Q: How does the starting antibody Fv sit on its target, an XRE-family helix-turn-helix transcriptional regulator from Eubacteriales?

Target: MGFPERLVELRTRHGMTQKELAEKLGVSRGTIGMYEIGQRDPDTETIIKLTKIFNVSADYLMGLSDIPNPYKDTTNDSSSNADNEIKPDDNEEYFTISELIAFIKEKRKKKEGK

Starting design: VH: EVQLVESGGGLVKPGGSLKLSCTASGFTFNDDIMSWVRQTPEKRLEWVAFIDLALGDSYYPDTVKGRFTISRDNAENTLYLQMSSLKSEDTAIYYCARDSEPGLDYWGLGTTLTVSS VL: DIQMTQSPSSLSASLGGRVTITCKASQDLYNRLAWYQHKPGKGPRLLIHYASKLQPGIPSRFSGSGSGRDYSFSISNLEPEDVATYYCLQNARGYSFGAGTKLELK

Predicted structure:
């Protein structure tokens, strides 16, 4: 399960149309459509906006985790990651390992593909 | 009422070229995905191109990449398919289709391309 | 590319009956599967999207189900206007269609 499937799942669970999500992101409805059929990859800025809109980690959004927000330990205690969280949560933006990997992959794509 | 009307089909020899048109009415031609889908003589449906109307980005399967070009004129509500280096396997009915969520929800009636010696 | 295997290729059934058509994908679609009706001289008509969601205006005698790689489409209480060819479409990675199922009344 990757980003296209997670985007569809999150958008529909929140009761949004593609047009409504497009308005929140400042893009065309067609851009959301292209994301959801796996034909266009989002850039880092779009990933960050989506994590805030849906309140999920980039790991979840990219399909690298099944835990929507591993740093949200006030919901239930089903995740041992919440007990072992080392990163300070001081309201500064931070990236999970998956967010950093996605960023690195995007930079590598720009260097290798034209 | 949404309507899509294809035109420009015909008989072409192998190696030839042809441009199809699709005129849209009943919606604003500005931010949907539009596509060309063909039905082969064997009754198989195959996508051949789609385009983001807003950005103009276009996509093709390997079978037509480099030979077919999808384009649009948003002011004229018209979608195009420029086909070149045509082969006998390109013989089909070509449909214009709109993807406006939840997918390819509106289709035209089709225009027929025959590629034959 | 995602390969779609649709079966059967044709079927014949009585008025008022029920038919079921299946599509199997080469990989998980996560419910990104649609069903179309196609009649000669017309464009395909979208009936069902996201595996099971009926399009507005489509009668409830049409239904879809499934998950993962395996999806089914059923028509109950068959009517004469249901004579058509039916296709599945995956839209999880681009677009891929099943080969089609021709439905006839006996």
């Amino acid at each position: 399960m990757g980003f296209p499937e997670r985007l569809v799942e999150l958008r529909t669970r929140h009761g949004m149309t593609q047009k409504e999500l497009a308005e929140k992101l400042g893009v065309s409805r067609g851009t959301i459509g292209m994301y959801e059929i796996g034909q266009r990859d989002p850039d880092t800025e779009t990933i960050i906006k989506l994590t805030k809109i849906f309140n999920v980690s980039a790991d979840y959004l990219m399909g690298l985790s099944d835990i929507p927000n591993p740093y949200k330990d006030t919901t239930n205690d089903s995740s041992s990651n919440a007990d072992n969280e080392i990163k300070p949560d001081d309201n500064e933006e931070y990236f999970t390992i998956s967010e950093l990997i996605a960023f690195i992959k995007e930079k590598r794509k720009k260097k290798e593909g034209k | 009422e949404v309507q899509l009307v294809e035109s420009g089909g015909g008989l072409v020899k192998p190696g030839g070229s042809l441009k199809l048109s699709c005129t849209a009415s009943g919606f604003t031609f500005n931010d949907d995905i539009m596509s060309w889908v063909r039905q082969t003589p064997e009754k198989r449906l195959e996508w051949v191109a789609f385009i983001d109307l807003a950005l103009g980005d276009s996509y093709y399967p390997d079978t037509v990449k480099g030979r077919f070009t999808i384009s649009r004129d948003n002011a004229e509500n018209t979608l195009y398919l420029q086909m070149s280096s045509l082969k006998s396997e390109d013989t089909a009915i070509y449909y214009c289709a709109r993807d406006s969520e939840p997918g390819l929800d509106y289709w035209g009636l089709g225009t027929t391309l025959t590629v034959s010696s | 590319d995602i390969q779609m295997t649709q079966s059967p290729s044709s079927l014949s059934a009585s008025l008022g009956g029920r038919v079921t058509i299946t599509c199997k994908a080469s990989q998980d679609l996560y419910n990104r599967l649609a069903w179309y009706q196609h009649k000669p001289g017309k464009g395909p008509r979208l009936l069902i999207h996201y595996a099971s969601k009926l399009q507005p205006g489509i009668p409830s005698r049409f239904s879809g189900s499934g998950s993962g790689r395996d999806y089914s489409f059923s028509i109950s209480n068959l009517e004469p206007e249901d004579v058509a060819t039916y296709y599945c479409l995956q839209n999880a990675r681009g677009y891929s269609f099943g080969a089609g199922t021709k439905l006839e009344l006996k």

A: All structures and outcomes here are computed predictions, untested by experiment. Numbering runs sequentially along each chain.

The heavy chain covers the target from S28 to R40 and sets acidic side chains against target R11, R29 and R40. The light chain lies against target M1, P4, E5 and V8 and hydrogen-bonds to the target backbone at E36 and I37.

Q: What do light-chain Y30F and Y95Q do in the first step?

A: Light-chain Y30 rests on target M1 and E5 and hydrogen-bonds to the M1 backbone, while light-chain Y95 lies against target I37. The edited design ranks far worse. F30 keeps the packing without the hydrogen bond, Q95 finds no lasting contact, and light-chain G94 loses its backbone bond to I37. Either edit could be responsible.

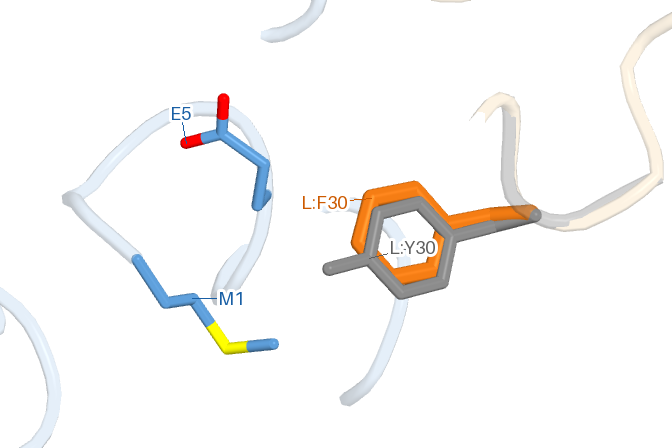
Light-chain Y30F near target M1 and E5, with the old binder overlaid on the new pose, the old side chain gray, the new orange and target residues blue. In every panel, a dashed line is a polar contact in that particular model; the description keeps to bonds found in a majority of the models.

Q: What about heavy-chain I33S with F50W?

A: Heavy-chain I33 touches target G30, G33 and M34, and heavy-chain F50 touches target M34, I37 and Q39. This pair is predicted to bind more tightly, and both edits carry forward. S33 hydrogen-bonds to target R29, W50 covers G30 and M34, and heavy-chain D52 trades its salt bridge with target R40 for a hydrogen bond to target S28. The small serine may leave room for the larger ring.

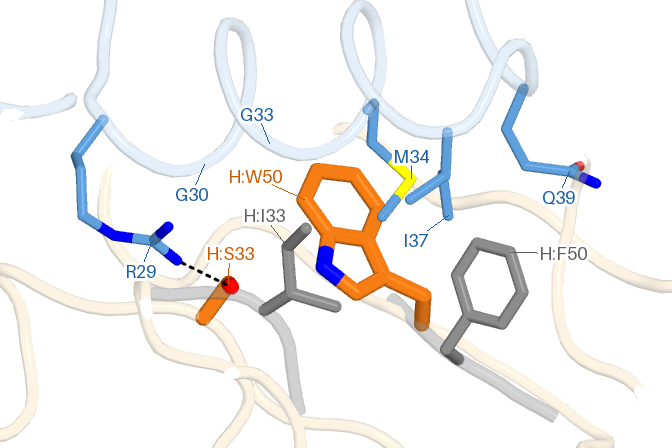
Heavy-chain I33S and F50W with target R29, G30, G33, M34, I37 and Q39.

Q: And heavy-chain S33I, with W50 still in place?

A: This removes the serine that bonds to target R29. The result ranks far worse than the best design so far. Isoleucine touches only target G30, and light-chain G94 loses its bond to target I37. Alongside W50, then, serine matters, probably because it is small and polar.

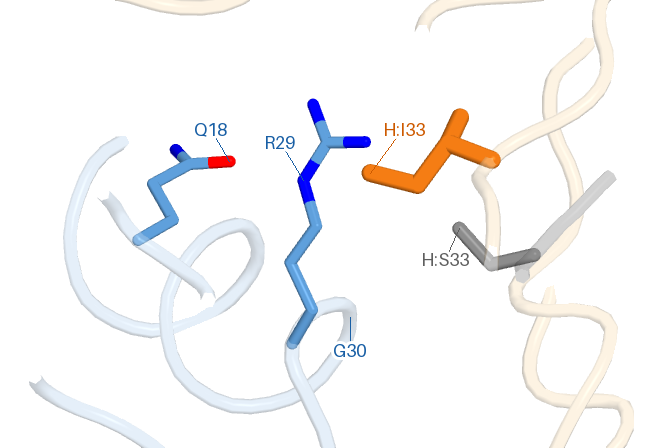
Heavy-chain S33I with target Q18, R29 and G30.

Q: How does heavy-chain D52W fare?

A: The aspartate hydrogen-bonds to target S28. With tryptophan, the design is expected to be a much weaker binder. No reliable pose emerges, so the new contacts are unknown, but the ring may be too bulky for this polar spot.

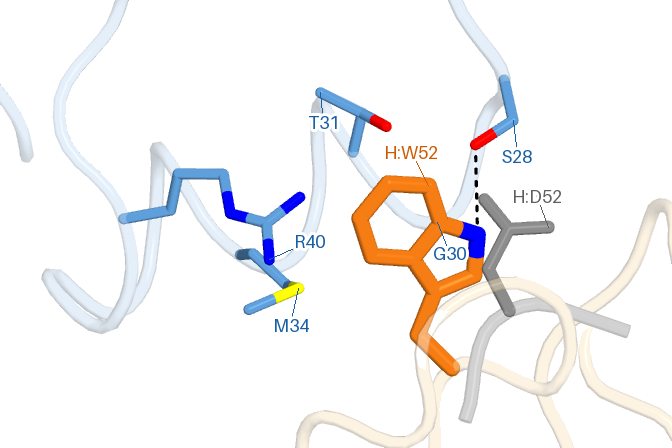
Heavy-chain D52W with target S28, G30, T31, M34 and R40.

Q: What happens with heavy-chain S33G and S100N?

A: Heavy-chain S33 bonds to target R29, while heavy-chain S100 only grazes target Q18 and R29. Together the edits rank far worse, and the binder's placement is uncertain. Losing the S33 hydroxyl is a plausible cause, though this step cannot separate the two edits.

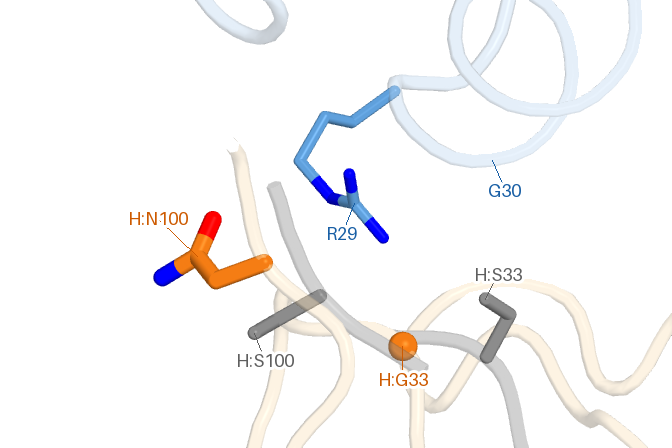
Heavy-chain S100N and S33G with target R29 and G30.

Q: And heavy-chain W50F with L55G?

A: Heavy-chain W50 covers target G30 and M34, and heavy-chain L55 leans on target S28. This variant is predicted to bind far more weakly. F50 reaches the same residues, but G55 makes no stable contact, and heavy-chain D32 loses its salt bridge to target R29. A smaller ring, a looser loop or both could explain it.

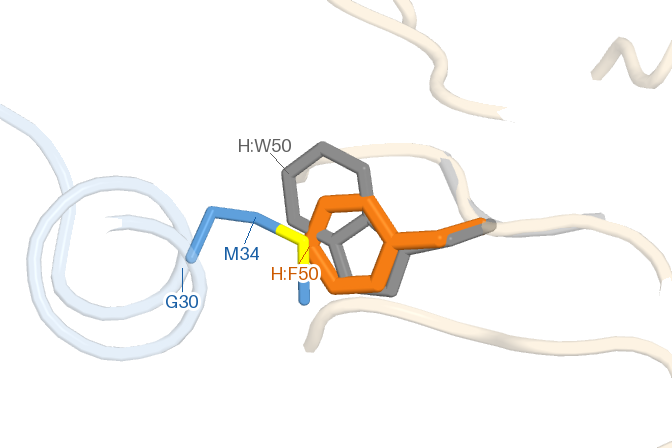
Heavy-chain W50F with target G30 and M34.

Q: What does light-chain R32Y do?

A: The arginine lies against target V8 and hydrogen-bonds to the backbone of target E36. Tyrosine ranks far worse and gives no trustworthy pose. A rigid ring probably cannot reproduce arginine's flexible reach to that backbone.

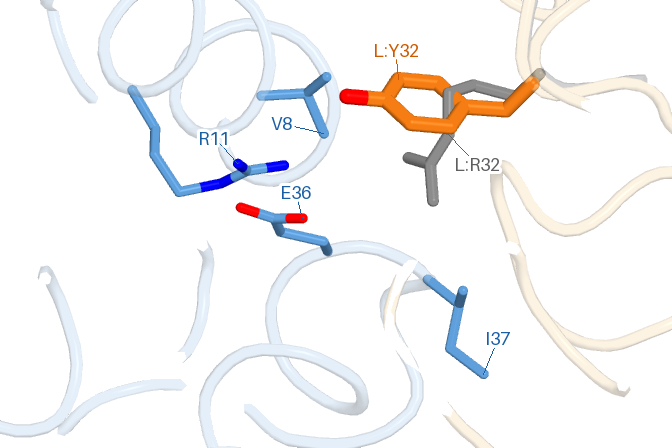
Light-chain R32Y, overlaid on the earlier design's pose, with target V8, R11, E36 and I37.

Q: What comes of heavy-chain A54K?

A: The alanine has no lasting contact with the target. The lysine version is expected to be a stronger binder and becomes the best design so far. Lysine finds no steady partner either, and light-chain Y30 loses its bond to target M1, so the contacts do not explain the gain.

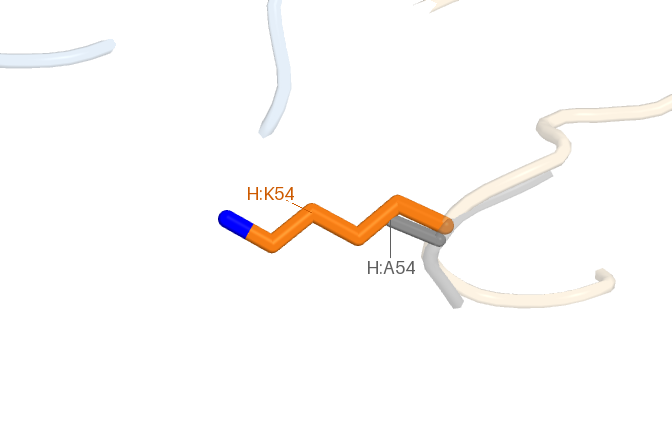
Heavy-chain A54K, with no target residue near enough to draw.

Q: How about heavy-chain D52Q?

A: Again the edit replaces the aspartate bonded to target S28. Binding is predicted to be much weaker, with no dependable pose. Since glutamine and tryptophan both fare poorly, the site seems to favor aspartate's short length, its charge or both.

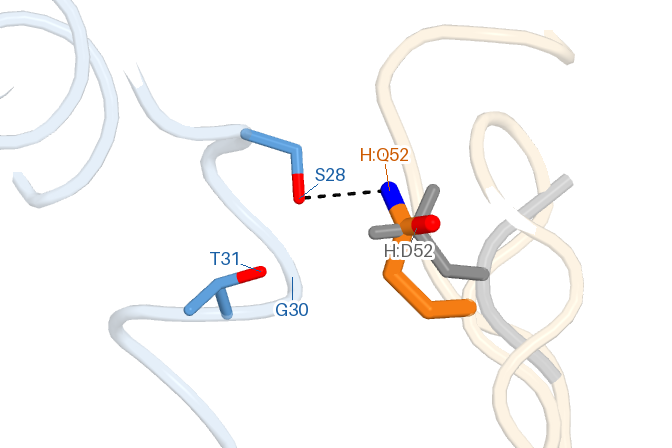
Heavy-chain D52Q with target S28, G30 and T31.

Q: And light-chain R93Y?

A: In the best design so far, this arginine only brushes target I37. The edit ranks far worse. Tyrosine does gain a hydrogen bond to target E5, so the contacts leave the drop unexplained. Positive charge may matter near E5, which forms a salt bridge with R93 in the starting design.

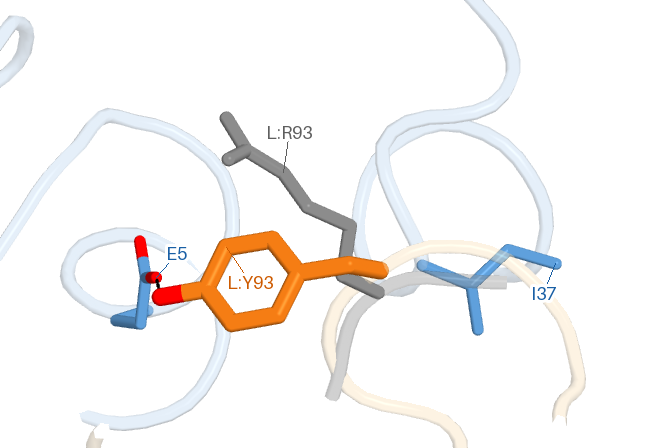
Light-chain R93Y with target E5 and I37.

Q: What follows from light-chain R32H?

A: It replaces the arginine that meets target V8 and the E36 backbone. A much weaker binder is expected. The antibody adopts a different pose, with histidine against target T12. As with tyrosine, the ring seems unable to anchor the light chain as arginine does.

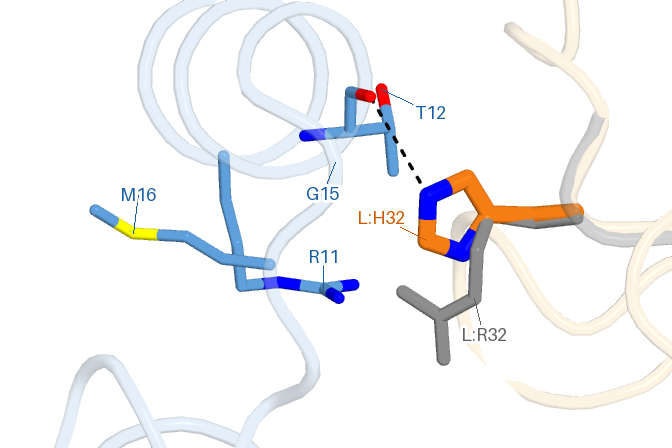
Light-chain R32H, with the old binder overlaid on the new pose, beside target R11, T12, G15 and M16.

Q: What about heavy-chain L53E?

A: The leucine holds no consistent contact with the target. This design is predicted to bind more tightly, and the edit is kept. E53 hydrogen-bonds to the backbone of target R29 and G30, at the start of a helix, where exposed amide groups likely suit a carboxylate. Heavy-chain W47 now meets target M34 and Q39, and heavy-chain K54 replaces L55 against target S28, although heavy-chain D32 loses its salt bridge to R29.

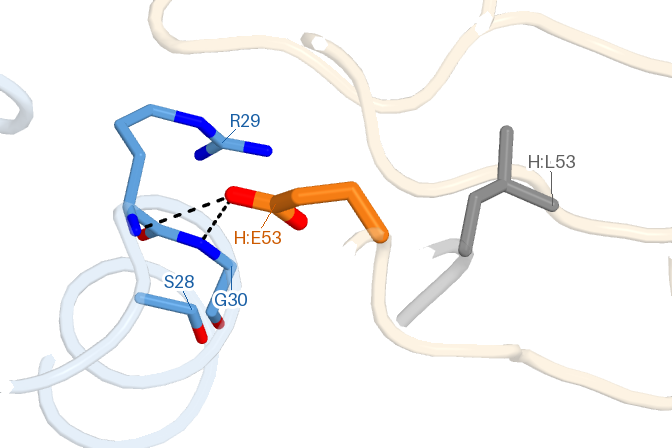
Heavy-chain L53E with target S28, R29 and G30.

Q: How does heavy-chain E101I turn out?

A: The glutamate forms a salt bridge with target R11, touches target T17 and Q18, and bonds to the Q18 backbone. Isoleucine ranks worse. It merely skims target Q18 and R29, and light-chain R32 loses its packing against target V8. The likely reason is that a hydrocarbon side chain cannot replace those polar bonds.

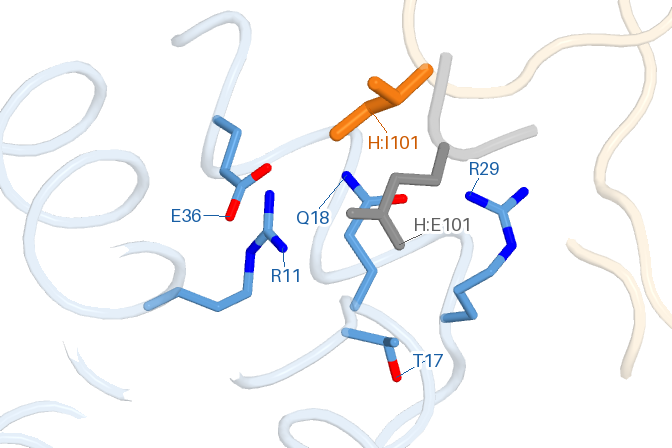
Heavy-chain E101I with target R11, T17, Q18, R29 and E36.

Q: And light-chain Y50F?

A: At this step the tyrosine makes only glancing contact with target V8. Phenylalanine ranks about the same, and the tyrosine stays. The new ring touches V8 just as lightly, suggesting that the hydroxyl contributes little.

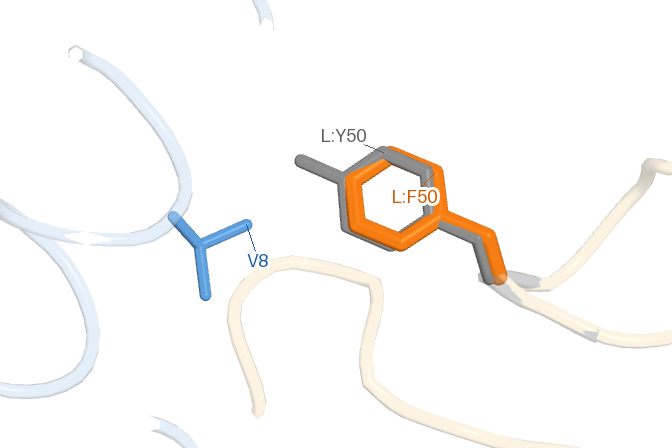
Light-chain Y50F with target V8.

Q: What does light-chain A92L do?

A: The alanine sits just within reach of target E5, E36, I37 and G38. With leucine, the design is predicted to bind more weakly. L92 rests against E5, but light-chain R32 loses its packing against target V8, so the added bulk may disturb its neighbor.

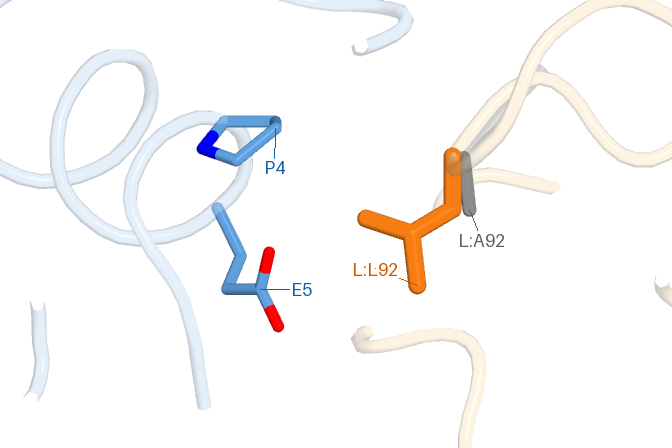
Light-chain A92L with target P4 and E5.

Q: Which design is best overall?

A: The one carrying heavy-chain I33S, F50W, L53E and A54K, with the light chain unchanged. It ranks far better than the start, and its interface is predicted with confidence.

Final design: VH: EVQLVESGGGLVKPGGSLKLSCTASGFTFNDDSMSWVRQTPEKRLEWVAWIDEKLGDSYYPDTVKGRFTISRDNAENTLYLQMSSLKSEDTAIYYCARDSEPGLDYWGLGTTLTVSS VL: DIQMTQSPSSLSASLGGRVTITCKASQDLYNRLAWYQHKPGKGPRLLIHYASKLQPGIPSRFSGSGSGRDYSFSISNLEPEDVATYYCLQNARGYSFGAGTKLELK

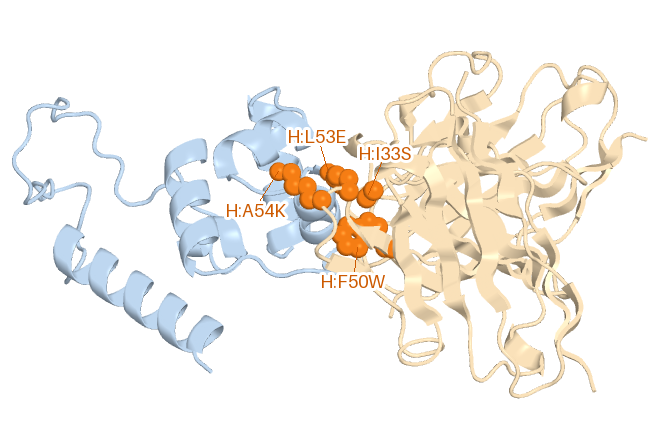
The whole final complex, with the target pale blue, the binder pale orange and side chains that differ from the start as orange spheres.

Q: So what does this target want from a binder?

A: The predictions favor polar partners for target S28 to G30: a small serine at heavy-chain 33, aspartate at 52 and glutamate at 53. They place aromatic rings around target M34, supplied by heavy-chain W47, W50 and Y59, and acids against target R40 and R11, supplied by heavy-chain D57 and E101. Lysine is favored over alanine at heavy-chain 54, for unclear reasons.

On the light chain, they favor arginine at 32 for the target E36 backbone, arginine at 93 near target E5, and a small residue at 92. Light-chain Y30 and Y95 cover target M1 and I37, though they are only tested together, while light-chain 50 accepts tyrosine or phenylalanine.

They disfavor larger side chains at heavy-chain 33 and 52 or light-chain 92, rings in place of those two light-chain arginines, and a hydrophobic replacement for heavy-chain E101.